# Tuning a minibinder against a restriction enzyme's specificity domain

The target was a bacterial protein annotated as containing the C-terminal specificity domain of LLaBIII, a Type ISP restriction-modification enzyme. Its binding site was a largely helical surface with a loop alongside.

Target sequence: MKIDFPRIPFTSDYSLFKKISELGQKLSDFHLSYENIINKPISKYPVISKNDTIEKVYYDDVQQRVYINKEKYFTNVTPELWNYHIGGYQILKKYLDWRKGRIMDFDKYYCQMITAIAKTIELQNKIDEIYNKIEENVIEF

Starting 64-residue binder: SMKRTIQYLRDGALAFLLYPIAYIEKKEGNKKGSAAARRKADALANQRKPDISIQEVMDLVFEQ

Backbone model:
Amino acid sequence: MKIDFPRIPFTSDYSLFKKISELGQKLSDFHLSYENIINKPISKYPVISKNDTIEKVYYDDVQQRVYINKEKYFTNVTPELWNYHIGGYQILKKYLDWRKGRIMDFDKYYCQMITAIAKTIELQNKIDEIYNKIEENVIEF
Amino acid sequence: SMKRTIQYLRDGALAFLLYPIAYIEKKEGNKKGSAAARRKADALANQRKPDISIQEVMDLVFEQ
């Protein structure tokens, strides 16, 4: 009677592979539930005021707000969200700077974008965490 | 390979952000940027090989 394979490498690889497969399934599920996620945004545009003009963009990292003028701001913008870049573009800042002098009329989509960035980061961090564990424990046969 | 699988998963997560970008750009009249963002997002969401890079999309969104 014999044991065919070392248990530790296969068990570790299988467990981590299953976690990657589970993350792939969660990404598919997020796409299917996209509408539910964006209908509960993590950010709000709470102040009601006559001035909706995008004048000066100011990020307050203590209160985690991005102001578009002296009165109005978006909430729950963590430094991680504010500093998020794709292709060298700081998305949340660029969208406001690009529109200085104009009336803010895309606040719903801006809140959705903040929420989407947060979910993207959360998923990519989980993927990276599992990949790092796989890299630590991979034994090629 | 495992690296390619990880990259696919990381890219797939970006589909979630590209849809709001496409909506904003359509409202703003940026037809090229909106279409590029939507095309990339749809390809990623359906696990198809996209024919446009994230960099190309973002350049079309912000370089007009």

The binder laid its long first helix across the target's helices, while its third helix met the loop around target I86 and Y89. Each trial mutated the baseline, meaning the best design up to that point. All structures and binding outcomes here are predictions, with no experimental measurements behind them.

## Trial 1: L9S

Binder L9, in the first helix, rested against target L27 and I127. Shrinking it to serine left computed binding essentially unchanged. S9 kept I127 and lost L27, while binder F16, Y19 and I24 picked up contacts that may have compensated. The baseline kept its leucine.

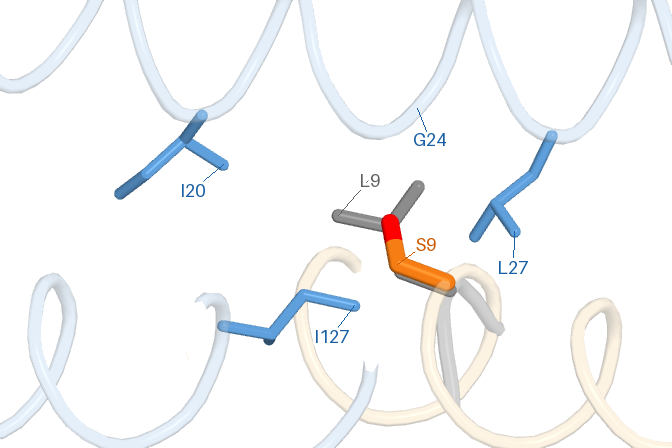
Binder L9S near target I20, G24, L27 and I127, with the old side chain in gray, the new one in orange and target residues in blue. These views use one predicted model apiece and draw its polar contacts as dashes; some don't hold up in repeat predictions, and the text doesn't count them.

## Trial 2: A13E

Binder A13 lay against target T120 and L123, with a backbone hydrogen bond to T120. With glutamate there, predicted affinity held steady. E13 preserved those interactions and also reached target L27. Any extra packing may have been offset by placing a charge beside leucines, and the mutation was not kept.

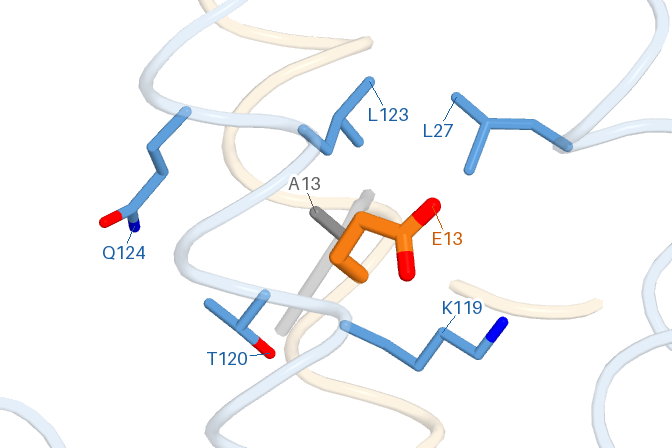
Binder A13E among target L27, K119, T120, L123 and Q124.

## Trial 3: E25F

Farther along the helix, binder E25 made a hydrogen bond to target Y95 and a salt bridge with R99. Replacing it with phenylalanine sent computed binding up.

F25 packed against Y95, and binder E28 took over the hydrogen bond to that tyrosine. Binder I21 also reached target I91, although backbone hydrogen bonds from binder R10 and A13 disappeared. Exposed salt bridges compete with water and often contribute little, so covering an aromatic surface was probably the better trade. E25F entered the baseline.

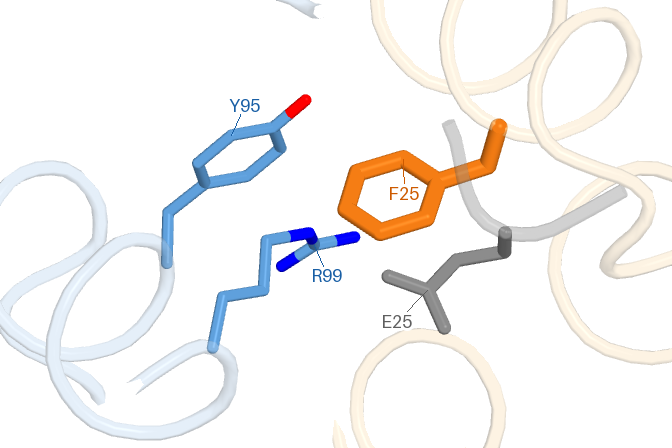
Binder E25F beside target Y95 and R99.

## Trial 4: G12P

Binder G12 only grazed target L27 and H31. The predicted effect of proline here was negative, even though P12 formed a backbone hydrogen bond to H31. Proline lacks the amide hydrogen that a helix uses to hold itself together, so strain in the binder may have outweighed the new bond. Glycine stayed.

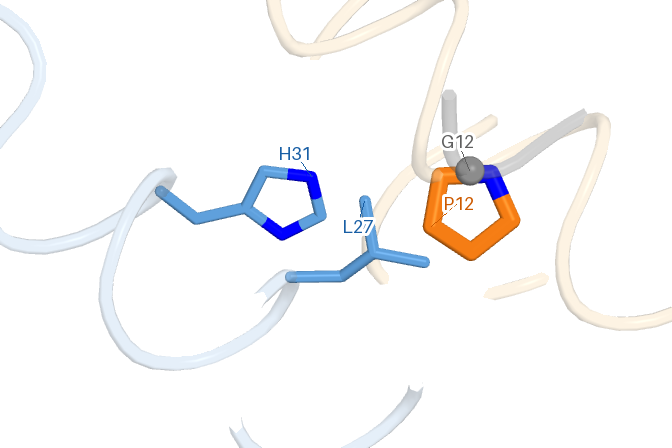
Binder G12P next to target L27 and H31.

## Trial 5: L17Y and I24V

Binder L17 nestled among target Y84, I86, A116, I117 and T120, while binder I24 touched target Y109, Q112 and M113. With tyrosine and valine in their places, predicted affinity fell sharply.

Y17 retained only I86 and T120. V24 held Y109 and found Y95, but lost Q112 and M113. Tyrosine may have been too bulky for its pocket and valine too short for its own, though the pairing hid each one's share. Both were dropped.

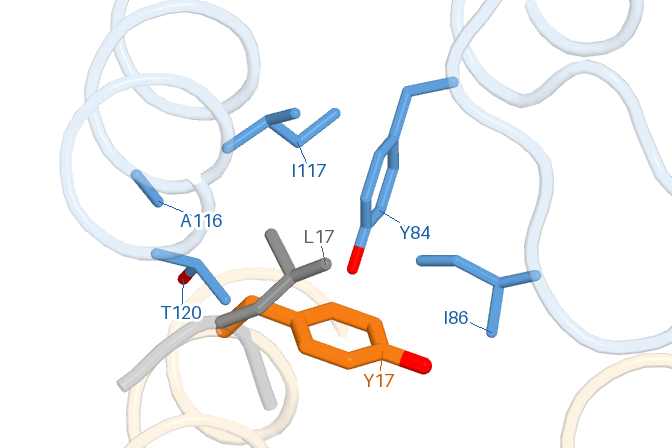
Binder L17Y with target Y84, I86, A116, I117 and T120.

## Trial 6: L9S

Serine was tried at position 9 again, now in the F25 background, where binder L9 packed only against target I127. Computed binding stayed about level. S9 still touched I127, and binder T5 gained target I20. Together with the earlier trial, this suggested that leucine's bulk added little here. The baseline did not change.

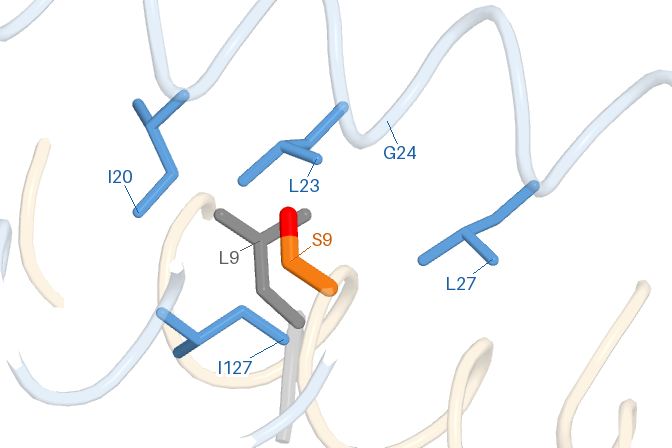
Binder L9S near target I20, L23, G24, L27 and I127.

## Trial 7: I6T and F16P

Binder I6 leaned on target Y131, and binder F16 on target F30, H31 and L123. The threonine and proline variant scored below the baseline in predicted binding. T6 kept Y131, but P16 held only F30. Losing an aromatic ring and putting proline in mid-helix was a plausible cause, although the more polar T6 could also have contributed. Neither was retained.

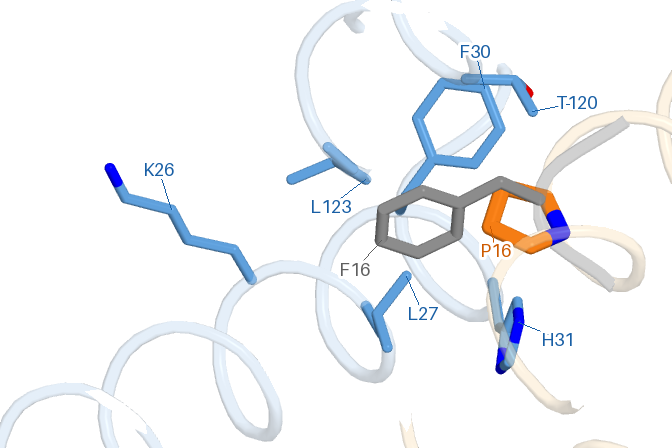
Binder F16P with target K26, L27, F30, H31, T120 and L123.

## Trial 8: Y23K and Q64M

Binder Y23 packed against target I38, while Q64, the binder's terminal residue, just brushed target W98. Changing them to lysine and methionine had a neutral predicted effect. K23 formed a salt bridge with target E35, and M64 found no lasting partner. The charge pair may simply have balanced lost packing, and the baseline stood.

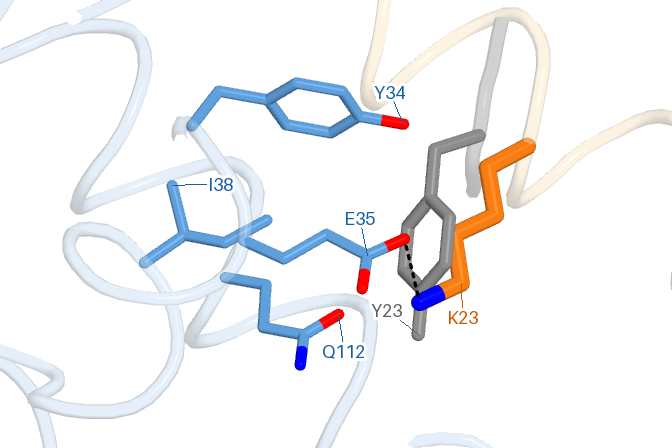
Binder Y23K near target Y34, E35, I38 and Q112.

## Trial 9: M58Q

In the binder's third helix, M58 lay against the target loop at I86, G87 and Y89. Computed binding went down steeply with glutamine. The complex could not be modelled with confidence, so no new contacts could be described. Glutamine is about as long as methionine but ends in a polar amide, which suggested that this spot needed a nonpolar side chain. M58 remained.

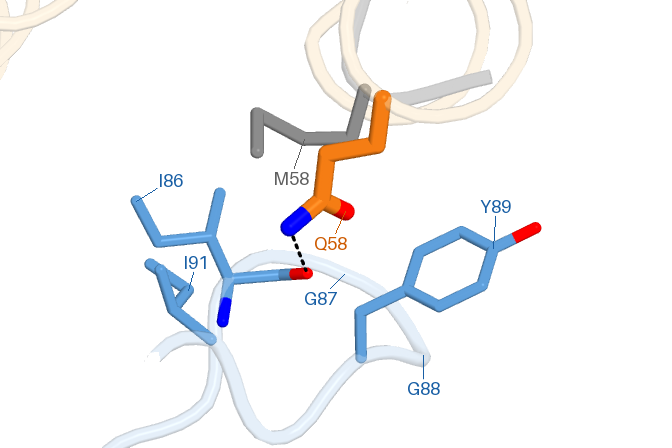
Binder M58Q at target I86, G87, G88, Y89 and I91.

## Trial 10: M58H

Histidine was the next replacement for binder M58 and its contacts with target I86, G87 and Y89. This variant scored far below the baseline in predicted binding and also lacked a reliable binding geometry. Histidine and glutamine differ in shape but share polarity, supporting the inference that the loop favored a flexible, hydrophobic partner. Methionine was kept.

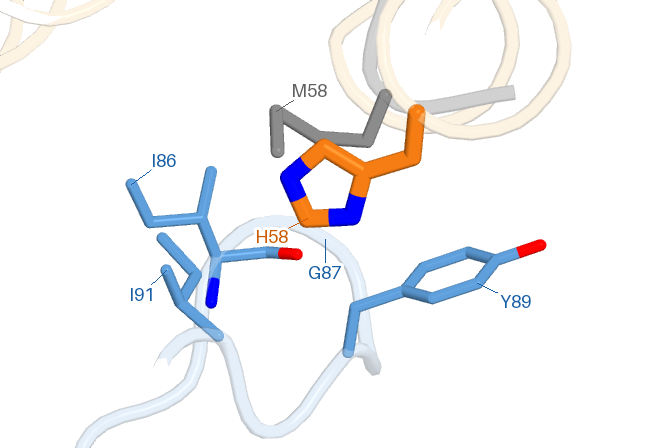
Binder M58H at target I86, G87, Y89 and I91.

## Trial 11: L18N and Q64H

Both binder residues made only glancing contact, L18 with target I86 and Q64 with target W98. The predicted effect of asparagine and histidine together was strongly negative.

N18 had no stable target contact, and H64 still skimmed W98. Binder I21 lost target I91, and binder M58 lost target G87. These modest changes did not readily explain so large a drop. L18 may have supported the binder's own fold, but neither mutation was tested alone, and both were discarded.

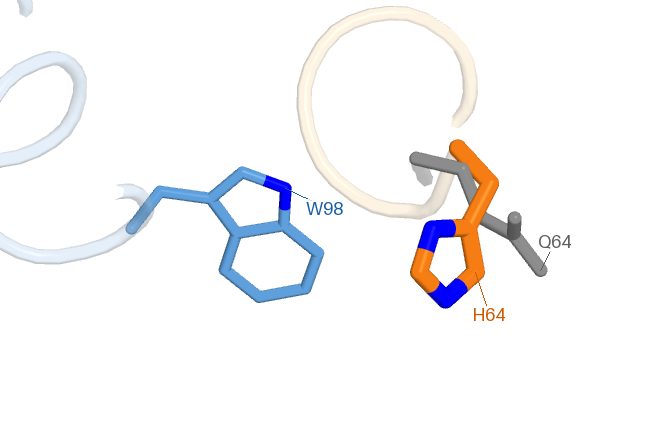
Binder Q64H beside target W98.

## Trial 12: K27V

Binder K27 packed against target Y109. When it became valine, predicted affinity fell. V27 hardly reached the tyrosine, and binder I21 lost target I91, though binder L17 gained it. Lysine's long hydrocarbon stem can cover an aromatic ring, and the shorter valine perhaps could not do so in this background. The baseline kept K27.

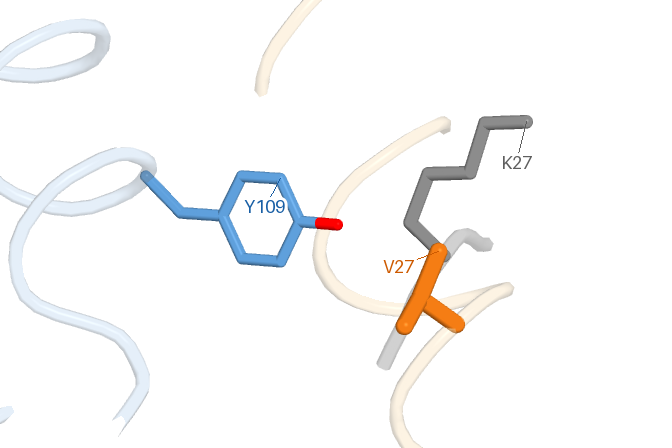
Binder K27V beside target Y109.

## Trial 13: M2L

Near the binder's N-terminus, M2 touched target I20 and I134. Leucine made computed binding go up. L2 retained only I134, but binder F16 gained target T120 and binder F25 gained target M113. The local contacts did not explain the improvement, so the less flexible leucine may have helped seat the helix as a whole. M2L joined the baseline.

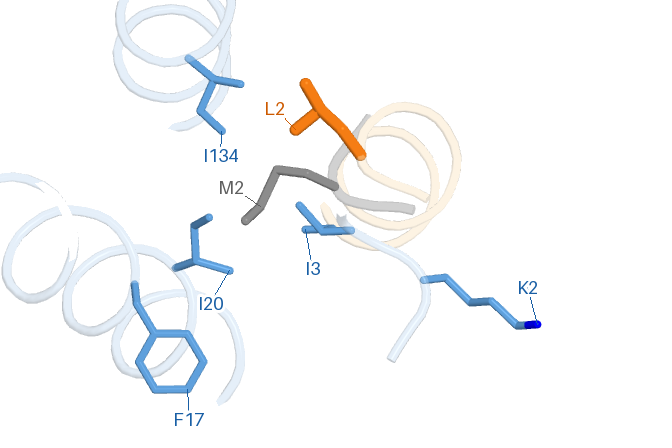
Binder M2L with target K2, I3, F17, I20 and I134.

## Trial 14: A13V and P20V

Binder A13 now only lightly touched target L27, T120, L123, Q124 and I127, while binder P20 packed against target Y34, I38 and A116. The predicted effect of valine at both positions was positive.

V13 packed against L27, T120 and L123, and V20 kept the proline's partners. Binder Y23 gained a hydrogen bond to target E35, while binder F16 and L17 gave up some contacts. V13 may have filled spare room without the charge of the earlier glutamate, and V20 may have regularized the helix. Their contributions could not be separated, and both were carried forward.

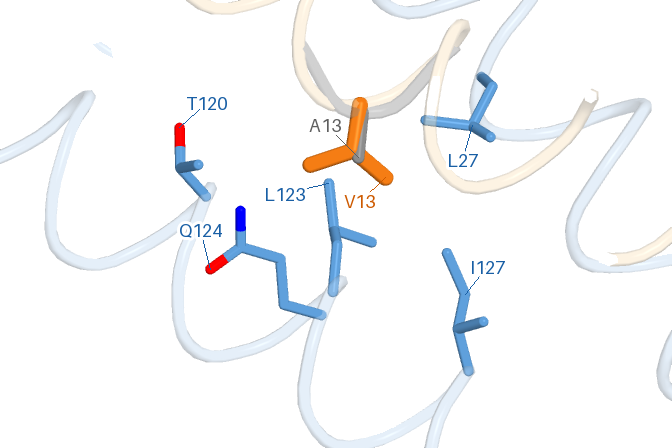
Binder A13V among target L27, T120, L123, Q124 and I127.

## Trial 15: Q55H

Binder Q55, in the third helix, hydrogen-bonded to the backbone of target G87. Histidine scored about level with the baseline in predicted binding. H55 made the same bond and added packing against G87, suggesting that either polar side chain could serve. Q55 stayed.

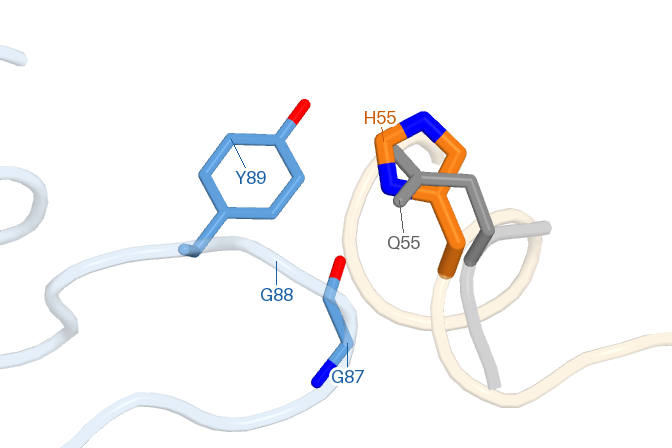
Binder Q55H at target G87, G88 and Y89.

## Trial 16: K27V

Binder K27, still resting on target Y109, was changed to valine in the updated baseline. Predicted affinity barely moved. Unlike in trial 12, V27 packed against Y109, as did binder Y23, which let go of target E35. The intervening mutations may have brought the tyrosine within valine's reach, making the cost depend on the background. The mutation was not adopted.

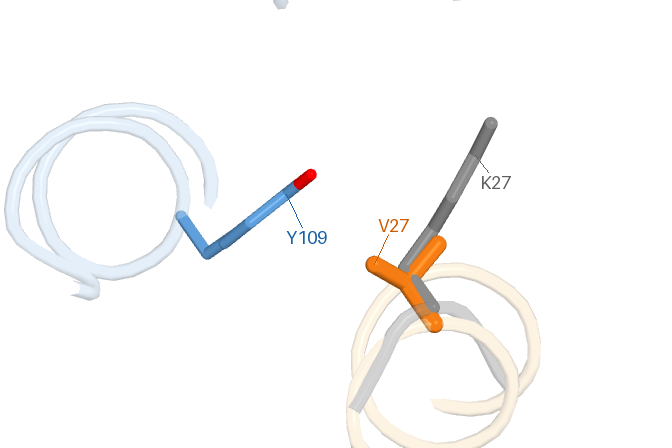
Binder K27V next to target Y109.

## The resulting design

The best design overall came from trial 14 and carried M2L, A13V, P20V and E25F. It scored far above the start in predicted binding, with a confidently modelled interface.

Final sequence: SLKRTIQYLRDGVLAFLLYVIAYIFKKEGNKKGSAAARRKADALANQRKPDISIQEVMDLVFEQ

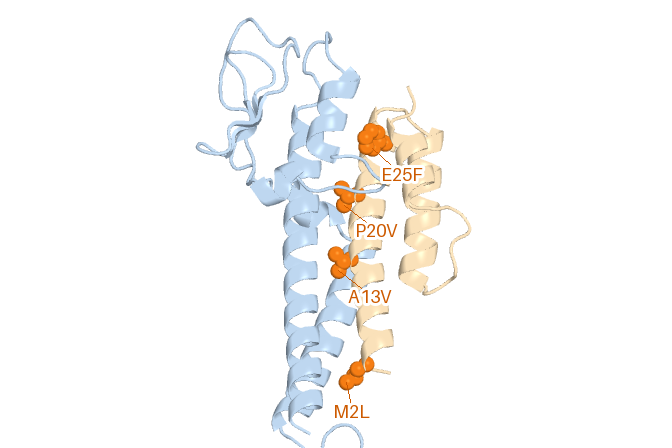
The final complex, with the target in pale blue, the binder in pale orange and side chains that differ from the start as orange spheres.

## What this target wants from a binder

The predictions favored a long hydrophobic face on the binder's first helix. Binder L2 and I6 covered the area around target I134, V13 met target L27 and L123, and binder L17, V20, I21 and I24 spread aliphatic side chains around target A116 and M113. Aromatic rings suited binder F16, near target F30 and Y34, and binder F25, against target Y95 and W98. The evidence for positions 13, 16, 17, 20 and 24 came largely from paired mutations.

On the third helix, the predictions favored keeping nonpolar M58 against target I86 and Y89, flanked by binder I54 and F62. Polar contacts completed the modelled interface: binder R10 with target D128, binder E28 with target Y95 and R99, and binder Q55 and D59 with the target loop. Binder position 9 tolerated serine and 55 tolerated histidine, while lysine was the safer choice at 27.

The predictions argued most clearly against polar replacements for binder M58, and against the pairs L17Y with I24V and L18N with Q64H. They also disfavored introducing proline into the first helix. Neither a new hydrogen bond nor a new salt bridge guaranteed better computed binding, and every mutation that was kept placed a hydrophobic side chain against the target.